# A helical minibinder for an Rrf2 family regulator

The target, an Rrf2 family transcriptional regulator from Acidobacteriota: MQLTRAADYAVRVMLHLASVPVGGRVTLTEFANFGDAPEAFLSKVLQALTRAGLTLSHRGVSGGYTLAKPAESITLLDVVEALEGPLQLNVCIGPEGFCGRSDWCSVHLVWQEAQDALTAVLRAHTIAALAARTPATGPICGVPKWS

The starting binder, 90 residues long: MEEEIRRLLEEVFAMDADDEDELERYIMRTYRMEFRVWDELDAAENGEYPSYMSREEYIAVLRAHLRELDRIAEILERFLRRARRRKARQ

Co-folded model of the target and the binder:
Amino acid sequence: MQLTRAADYAVRVMLHLASVPVGGRVTLTEFANFGDAPEAFLSKVLQALTRAGLTLSHRGVSGGYTLAKPAESITLLDVVEALEGPLQLNVCIGPEGFCGRSDWCSVHLVWQEAQDALTAVLRAHTIAALAARTPATGPICGVPKWS
Amino acid sequence: MEEEIRRLLEEVFAMDADDEDELERYIMRTYRMEFRVWDELDAAENGEYPSYMSREEYIAVLRAHLRELDRIAEILERFLRRARRRKARQ
């Protein structure tokens, strides 16, 4: 399993929003310049975040985006799932990939345990805590390649 | 992707437009498909495209896919707004 470019940019977007002063709005153009990514791509990322209830879109001349709820109440899992949907390590775990052996298959139980551990780690880290540890002027981490 | 978009559209025409949970799942599926197309666009600009067509032709195909998926998402969101309005009146 590999996180998508969209999920990586969503995390970057959320970290940036957590770092601006309360009431500060960030425009789509600012996100595009900061992330060096097409505005249309970032617009879709922000639409997904807004649909998940993590951001608010504000219209008008002074428009832009803000967090929909406090950064300390937003987990890394929330952001990842907003872009990826519910995480699944193997096809047999997900609702569409369910095989008829899931209740007695020994390998399925191991995948379930690994899935639970992964989500627990992501749920344990808030956007607020991660933003506080991110240097304001440090190097921009590269986007993971999709391959 | 063409096959996946066609299948998605067929499912959207057949779905229960009052089932908000199902609508939400389809909207999410549509967004994930769009993000996959964006990944393919980036790869194409970096030289990863089918040998049987030019980079420009492939990019044009991918951009058409984005437009199709955007349209499907708009339809689904309209269905969801209608379903929510009907529930609010009960």

The site includes a mostly helical target surface: Ala6, Phe41, Val45, Ala48 and Leu83 offer nonpolar side chains, bordered by positively charged Arg5, Lys44 and Arg51. A loop near the target's C-terminus, Pro144 to Ser147, lies to one side. The binder approaches mainly with its second helix. All structures and binding effects described here are computed, and none has been measured in a laboratory.

Every change is made in the binder, and each trial is compared with the parent sequence, the best design so far.

## The face of helix 2 and its surroundings

Trial 1 is Arg32→Glu + Phe35→Arg. Binder Arg32 grazes target Leu83, Glu84 and Gly85, while Phe35 nestles among target Ala6, Phe41, Lys44, Val45, Ala48 and Leu83. The variant underperforms badly in silico and has no reliable docked position. Forcing a charge into a nonpolar pocket is a likely cause, though Glu32 may contribute.

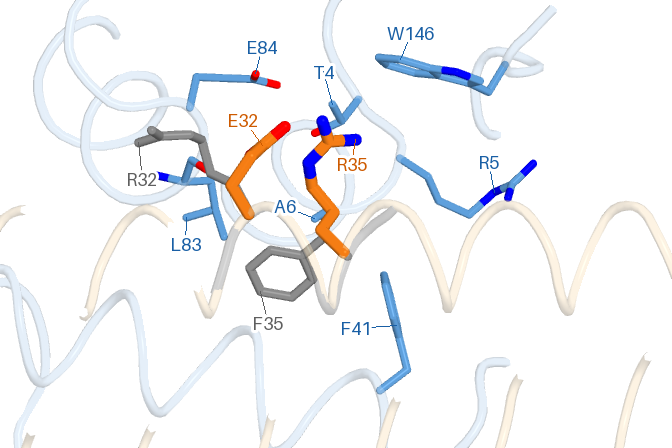
Phe35→Arg + Arg32→Glu overlaid on the parent's pose near target Ala6, Phe41 and Leu83, with old side chains gray, new ones orange and target residues blue. Only one of the repeated predictions is pictured each time, with dashes for its possible hydrogen bonds; the text goes by what most predictions agree on, which may be fewer bonds.

Trial 2, Arg32→Met + Glu77→Met + Leu80→Ala, alters three peripheral residues, the last two just brushing target Arg51. It is predicted to impair binding. Met32 rests against target Glu84, and binder Trp38 and Asp42 gain contacts with the C-terminal loop, so the contacts do not explain the decline.

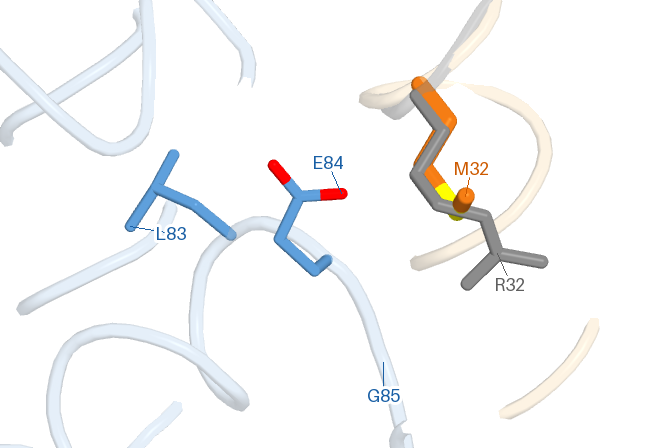
Arg32→Met beside target Leu83, Glu84 and Gly85.

Trial 3, Ile5→Val + Ile59→Glu, changes residues in helices 1 and 3 that make no lasting contact with the target. Predicted binding is essentially unchanged. Both replacements also stay clear of the interface, which probably explains the tolerance.

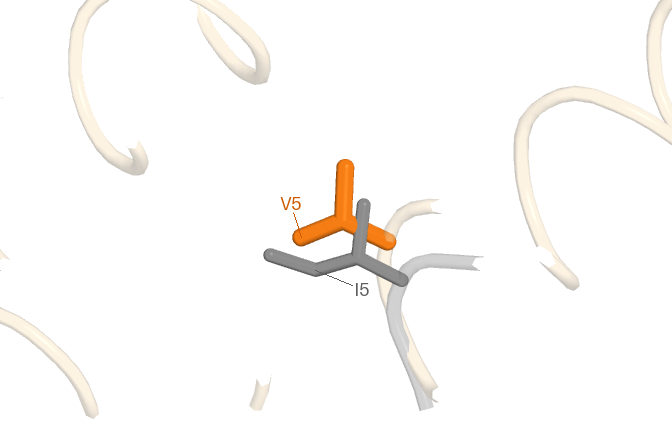
Ile5→Val, with no target residue near enough to draw.

Trial 4 pairs Phe35→Tyr + Asp42→Asn, changing the pocket residue and an aspartate salt-bridged to target Arg5. A large loss of binding is predicted. Tyr35 no longer packs against target Phe41, Val45 or Ala48, and Asn42 leaves Arg5 for Trp146. The pocket may accommodate a hydroxyl poorly, but the lost salt bridge could also matter.

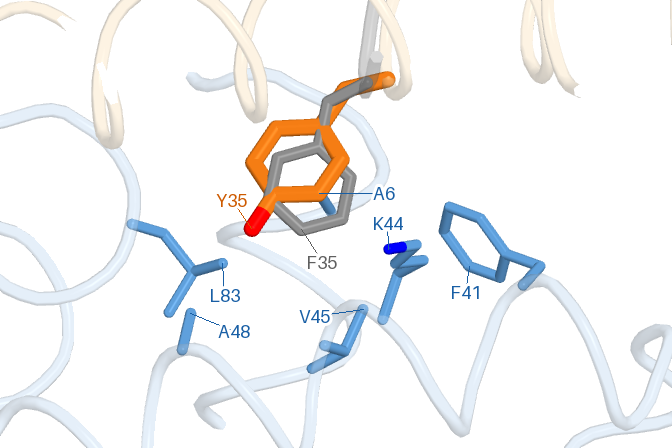
Phe35→Tyr among target Ala6, Phe41, Val45, Ala48 and Leu83.

Trial 5, Asp42→Glu, lengthens that same partner of target Arg5. It performs on par with the parent in silico. Glu42 keeps the salt bridge and also reaches target Trp146, so either acid appears to serve.

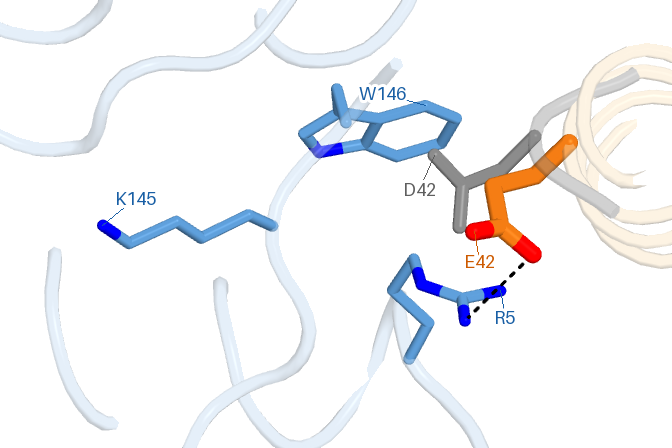
Asp42→Glu near target Arg5, Lys145 and Trp146.

Trial 6 is Tyr31→Phe + Phe35→His + Asp39→Pro. Beside the pocket, binder Tyr31 lies against target Lys44, Gln47 and Ala48; Asp39 pairs with target Arg5. The combination is predicted to impair binding severely, and no dependable complex emerges. Histidine makes the pocket residue more polar and proline can break a helix, so either could be responsible.

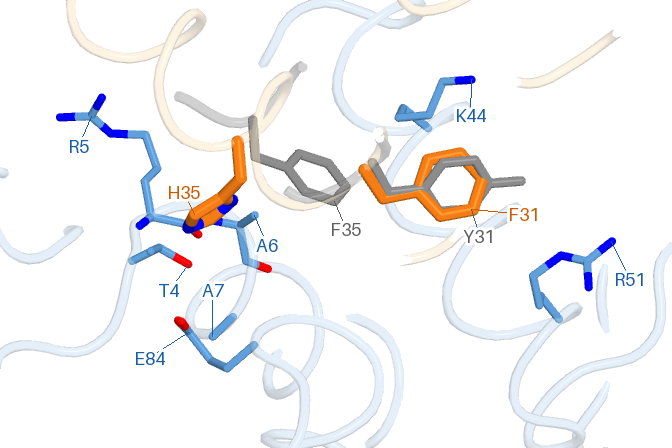
Tyr31→Phe + Phe35→His overlaid on the parent's pose near target Ala6, Lys44 and Arg51.

Trial 7, Tyr31→Lys + Glu34→Ala + Phe35→Asp, replaces three binder residues touching target Lys44, with Glu34 forming a salt bridge. It underperforms heavily in silico, and its placement is uncertain. Two aromatic rings give way to charges, probably dismantling the nonpolar contact surface.

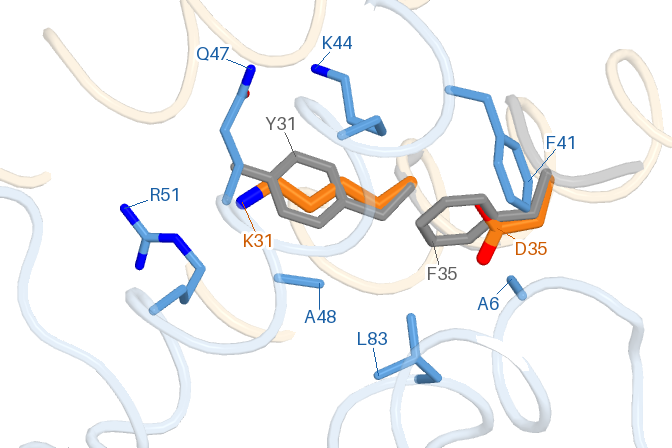
Phe35→Asp + Tyr31→Lys overlaid on the parent's pose near target Phe41, Lys44 and Ala48.

## Around target Lys44, Ala48 and Arg51

Trial 8 combines Ile27→Met + Glu34→Leu + Asp42→Glu, whose original residues meet target Arg51, Lys44 and Arg5, respectively. Predicted binding hardly moves. Each replacement packs against the same partner, though both salt bridges disappear. New hydrogen bonds, from binder Tyr31 to target Gln47 and binder Arg32 to the target's Glu84 backbone, may compensate.

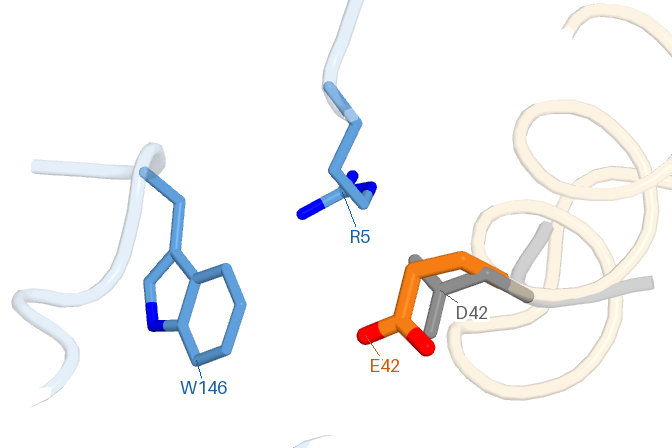
Asp42→Glu beside target Arg5 and Trp146.

Trial 9, Met28→Gln + Glu34→Gln, changes a methionine skimming target Glu81, Ala82, Leu83 and Gly85, along with the acid paired to Lys44. The variant underperforms in silico. Gln34 hydrogen-bonds to Lys44 instead, and Gln28 stays marginal. Since trial 8 tolerates losing that salt bridge, added polarity at 28 is a plausible, unisolated cause.

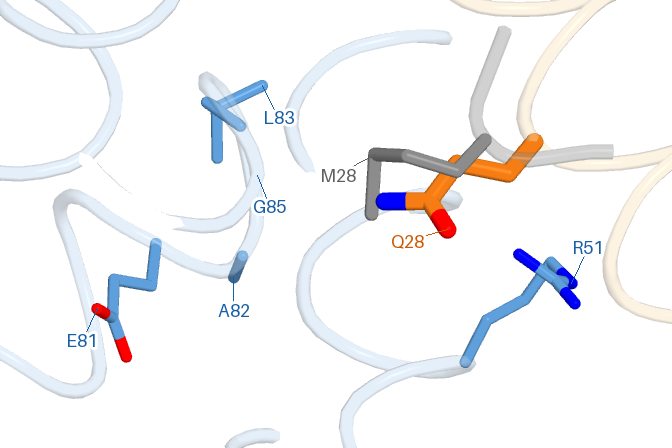
Met28→Gln near target Arg51, Glu81, Ala82 and Leu83.

Trial 10, Tyr31→Ala + Arg32→Glu, replaces the ring against target Ala48 and the arginine near target Glu84. Predicted binding falls sharply, with no trustworthy binding mode. Alanine probably leaves a gap, while Glu32 may be repelled by Glu84.

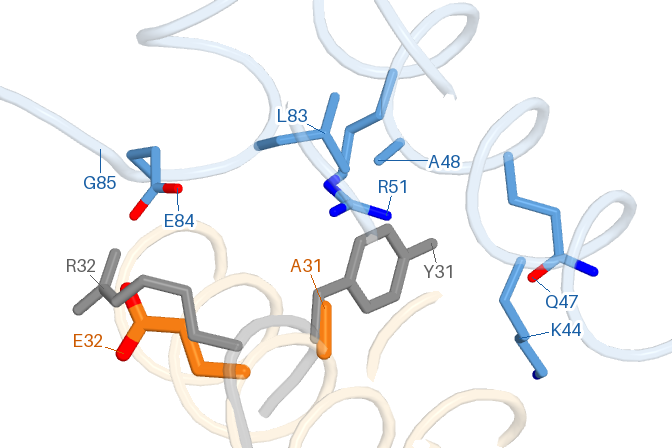
Tyr31→Ala + Arg32→Glu near target Lys44, Ala48 and Glu84.

Trial 11, Met28→His + Tyr31→Val, revisits the methionine near target Ala82 and the ring against target Lys44, Gln47 and Ala48. It underperforms by a wide margin in silico. His28 makes only glancing contact, and Val31 loses steady contact altogether, suggesting that valine is too short.

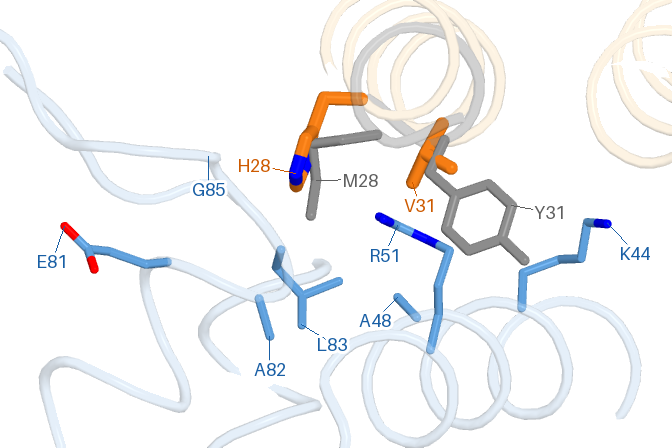
Met28→His + Tyr31→Val near target Ala48, Arg51 and Ala82.

Trial 12 is Tyr31→Leu + Asp42→Glu + Glu77→Lys, at positions facing target Ala48, Arg5 and, loosely, Arg51. It outperforms the parent in silico, and all three changes are carried forward. Leu31 keeps the tyrosine's packing partners, binder Met28 now reaches target Ala48, and binder Arg32 engages the target's Ala82 backbone and Leu83, although Phe35 loses target Phe41. Glu42 hydrogen-bonds to the target's Ser147 backbone, and Lys77 to target Gln47 despite the positive Lys44 and Arg51 nearby. Leucine may let the helix settle more snugly, but its contribution is not isolated.

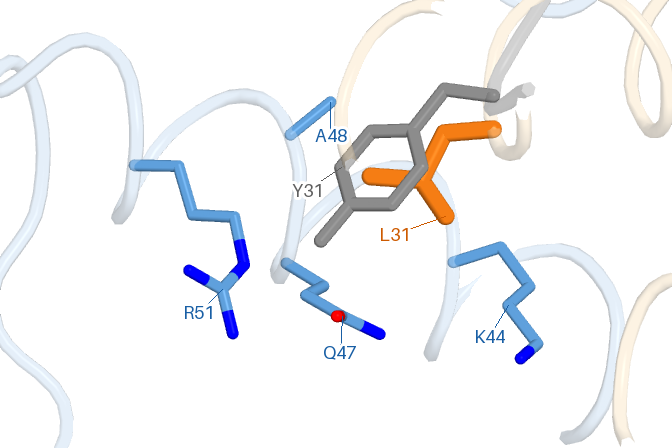
Tyr31→Leu against target Lys44, Gln47, Ala48 and Arg51.

## From the pocket to the target's C-terminal loop

Trial 13, Glu42→Asp, shortens the acid contacting target Arg5 and Ser147. The computed outcome is about the same. The salt bridge survives and the Ser147 hydrogen bond goes, suggesting that position 42 contributed little in trial 12.

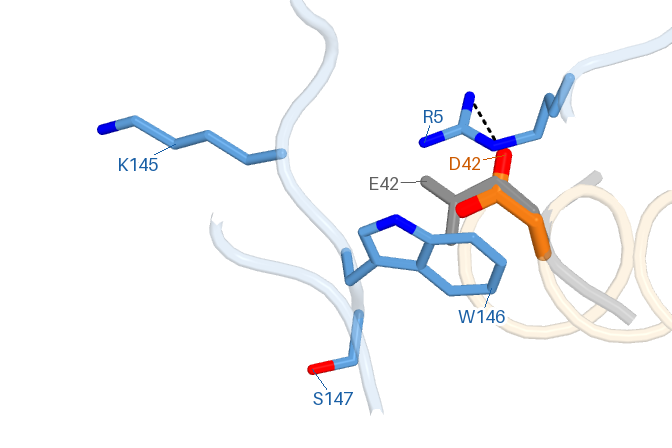
Glu42→Asp near target Arg5, Trp146 and Ser147.

Trial 14 is Phe35→Tyr + Trp38→Tyr + Glu45→Asp. Besides the pocket residue, it changes binder Trp38, which covers target Pro38, Ala40, Phe41 and Trp146, and binder Glu45, which grazes target Ser147. It is predicted to impair binding greatly, leaving the docking unresolved. Tyrosine at 35 is again suspect, and the smaller ring at 38 may compound the problem.

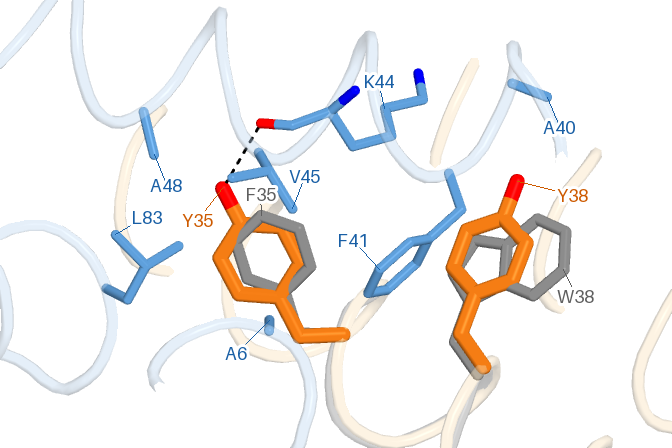
Phe35→Tyr + Trp38→Tyr near target Ala40, Phe41 and Val45.

Trial 15 is Asp39→Tyr + Glu42→Ala + Lys77→Glu. Binder Asp39 now touches target Thr4 and hydrogen-bonds to the Arg5 backbone, Glu42 pairs with Arg5, and Lys77 bonds to target Gln47. The variant underperforms markedly in silico. Tyr39 holds no steady contact, Ala42 scarcely reaches Arg5, and binder Arg32 lets go of target Ala82 and Leu83. These losses probably outweigh the new salt bridge from Glu77 to target Arg51.

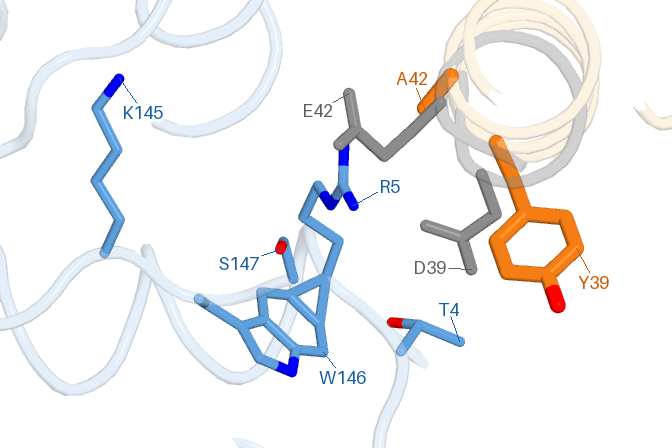
Glu42→Ala + Asp39→Tyr near target Thr4, Arg5 and Ser147.

Trial 16, Glu45→Arg + Asn46→His, changes two residues at the fringe of target Ser147. The pair is predicted to improve binding and joins the parent sequence. Arg45 only brushes target Trp146, His46 only brushes target Lys145, and binder Glu42 loses its salt bridge, so the contacts offer no clear explanation.

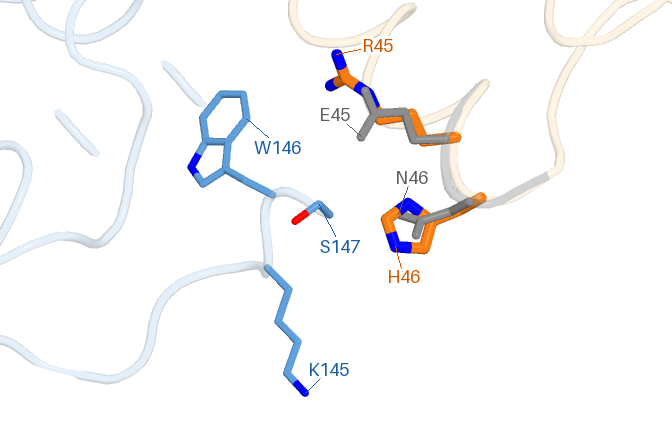
Glu45→Arg + Asn46→His beside target Lys145, Trp146 and Ser147.

Trial 17, Glu42→Trp, replaces an acid that now merely packs against target Arg5. This single change outperforms the parent in silico and is kept. Trp42 packs against target Arg5, Pro144 and Trp146 and hydrogen-bonds to the Pro144 backbone. The broad indole ring probably helps by spanning Arg5 and the loop while supplying a hydrogen-bond donor.

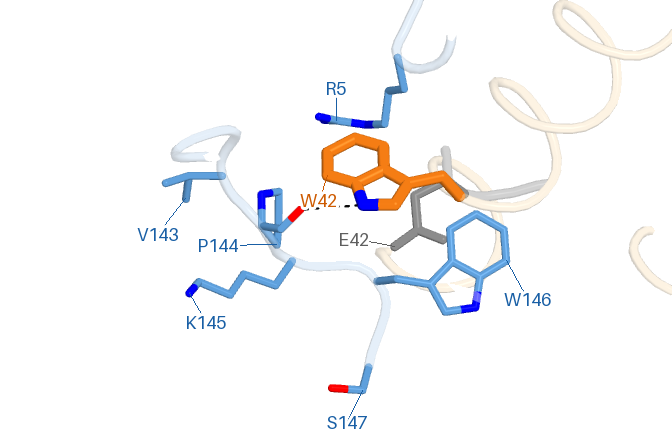
Glu42→Trp beside target Arg5, Pro144 and Trp146.

Trial 18, Phe35→Ala + Leu41→Lys, changes the pocket residue and a leucine lightly touching target Trp146. Predicted binding deteriorates drastically, and the binder finds no convincing position. An emptied pocket is the likelier cause, though Lys41 is not tested alone.

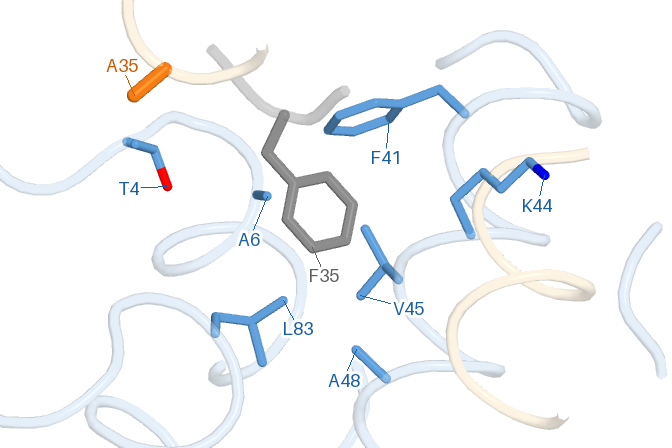
Phe35→Ala overlaid on the parent's pose near target Ala6, Val45, Ala48 and Leu83.

## The whole interface

The best design overall comes from trial 17: MEEEIRRLLEEVFAMDADDEDELERYIMRTLRMEFRVWDELWAARHGEYPSYMSREEYIAVLRAHLRELDRIAEILKRFLRRARRRKARQ

It carries Tyr31→Leu + Asp42→Trp + Glu45→Arg + Asn46→His + Glu77→Lys and far outperforms the starting binder in silico, with a confidently modelled interface.

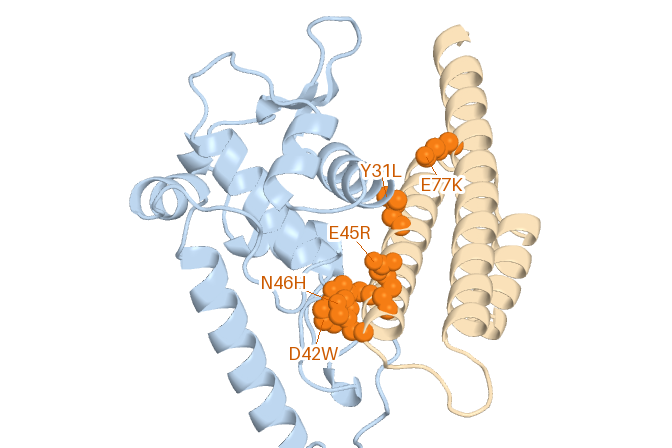
The final complex, with the target pale blue, the binder pale orange and side chains that differ from the start as orange spheres.

The predictions favor a nonpolar ridge along binder helix 2. Phe35 fills the pocket formed by target Ala6, Val45, Ala48 and Leu83; every variant replacing it fares far worse, although each includes other changes. Position 31 appears to need enough nonpolar reach to cover target Ala48, as leucine or tyrosine provides. Binder Trp38 covers target Phe41, and tryptophan at 42, the only individually isolated gain, links target Arg5 to the C-terminal loop.

Around this ridge, the favored design has polar side chains meeting the target's backbone: binder Arg32 at Glu81 and Ala82, Asp39 at Arg5, Arg45 at Trp146, and His46 at Lys145. Binder Glu24 pairs with target Arg51, and binder Glu34 and Asp70 with target Lys44, though the bridge from 34 seems dispensable. The predictions argue against polar or small residues at 35 and short ones at 31, and more tentatively against polar residues at 28, glutamate at 32, and proline or tyrosine at 39.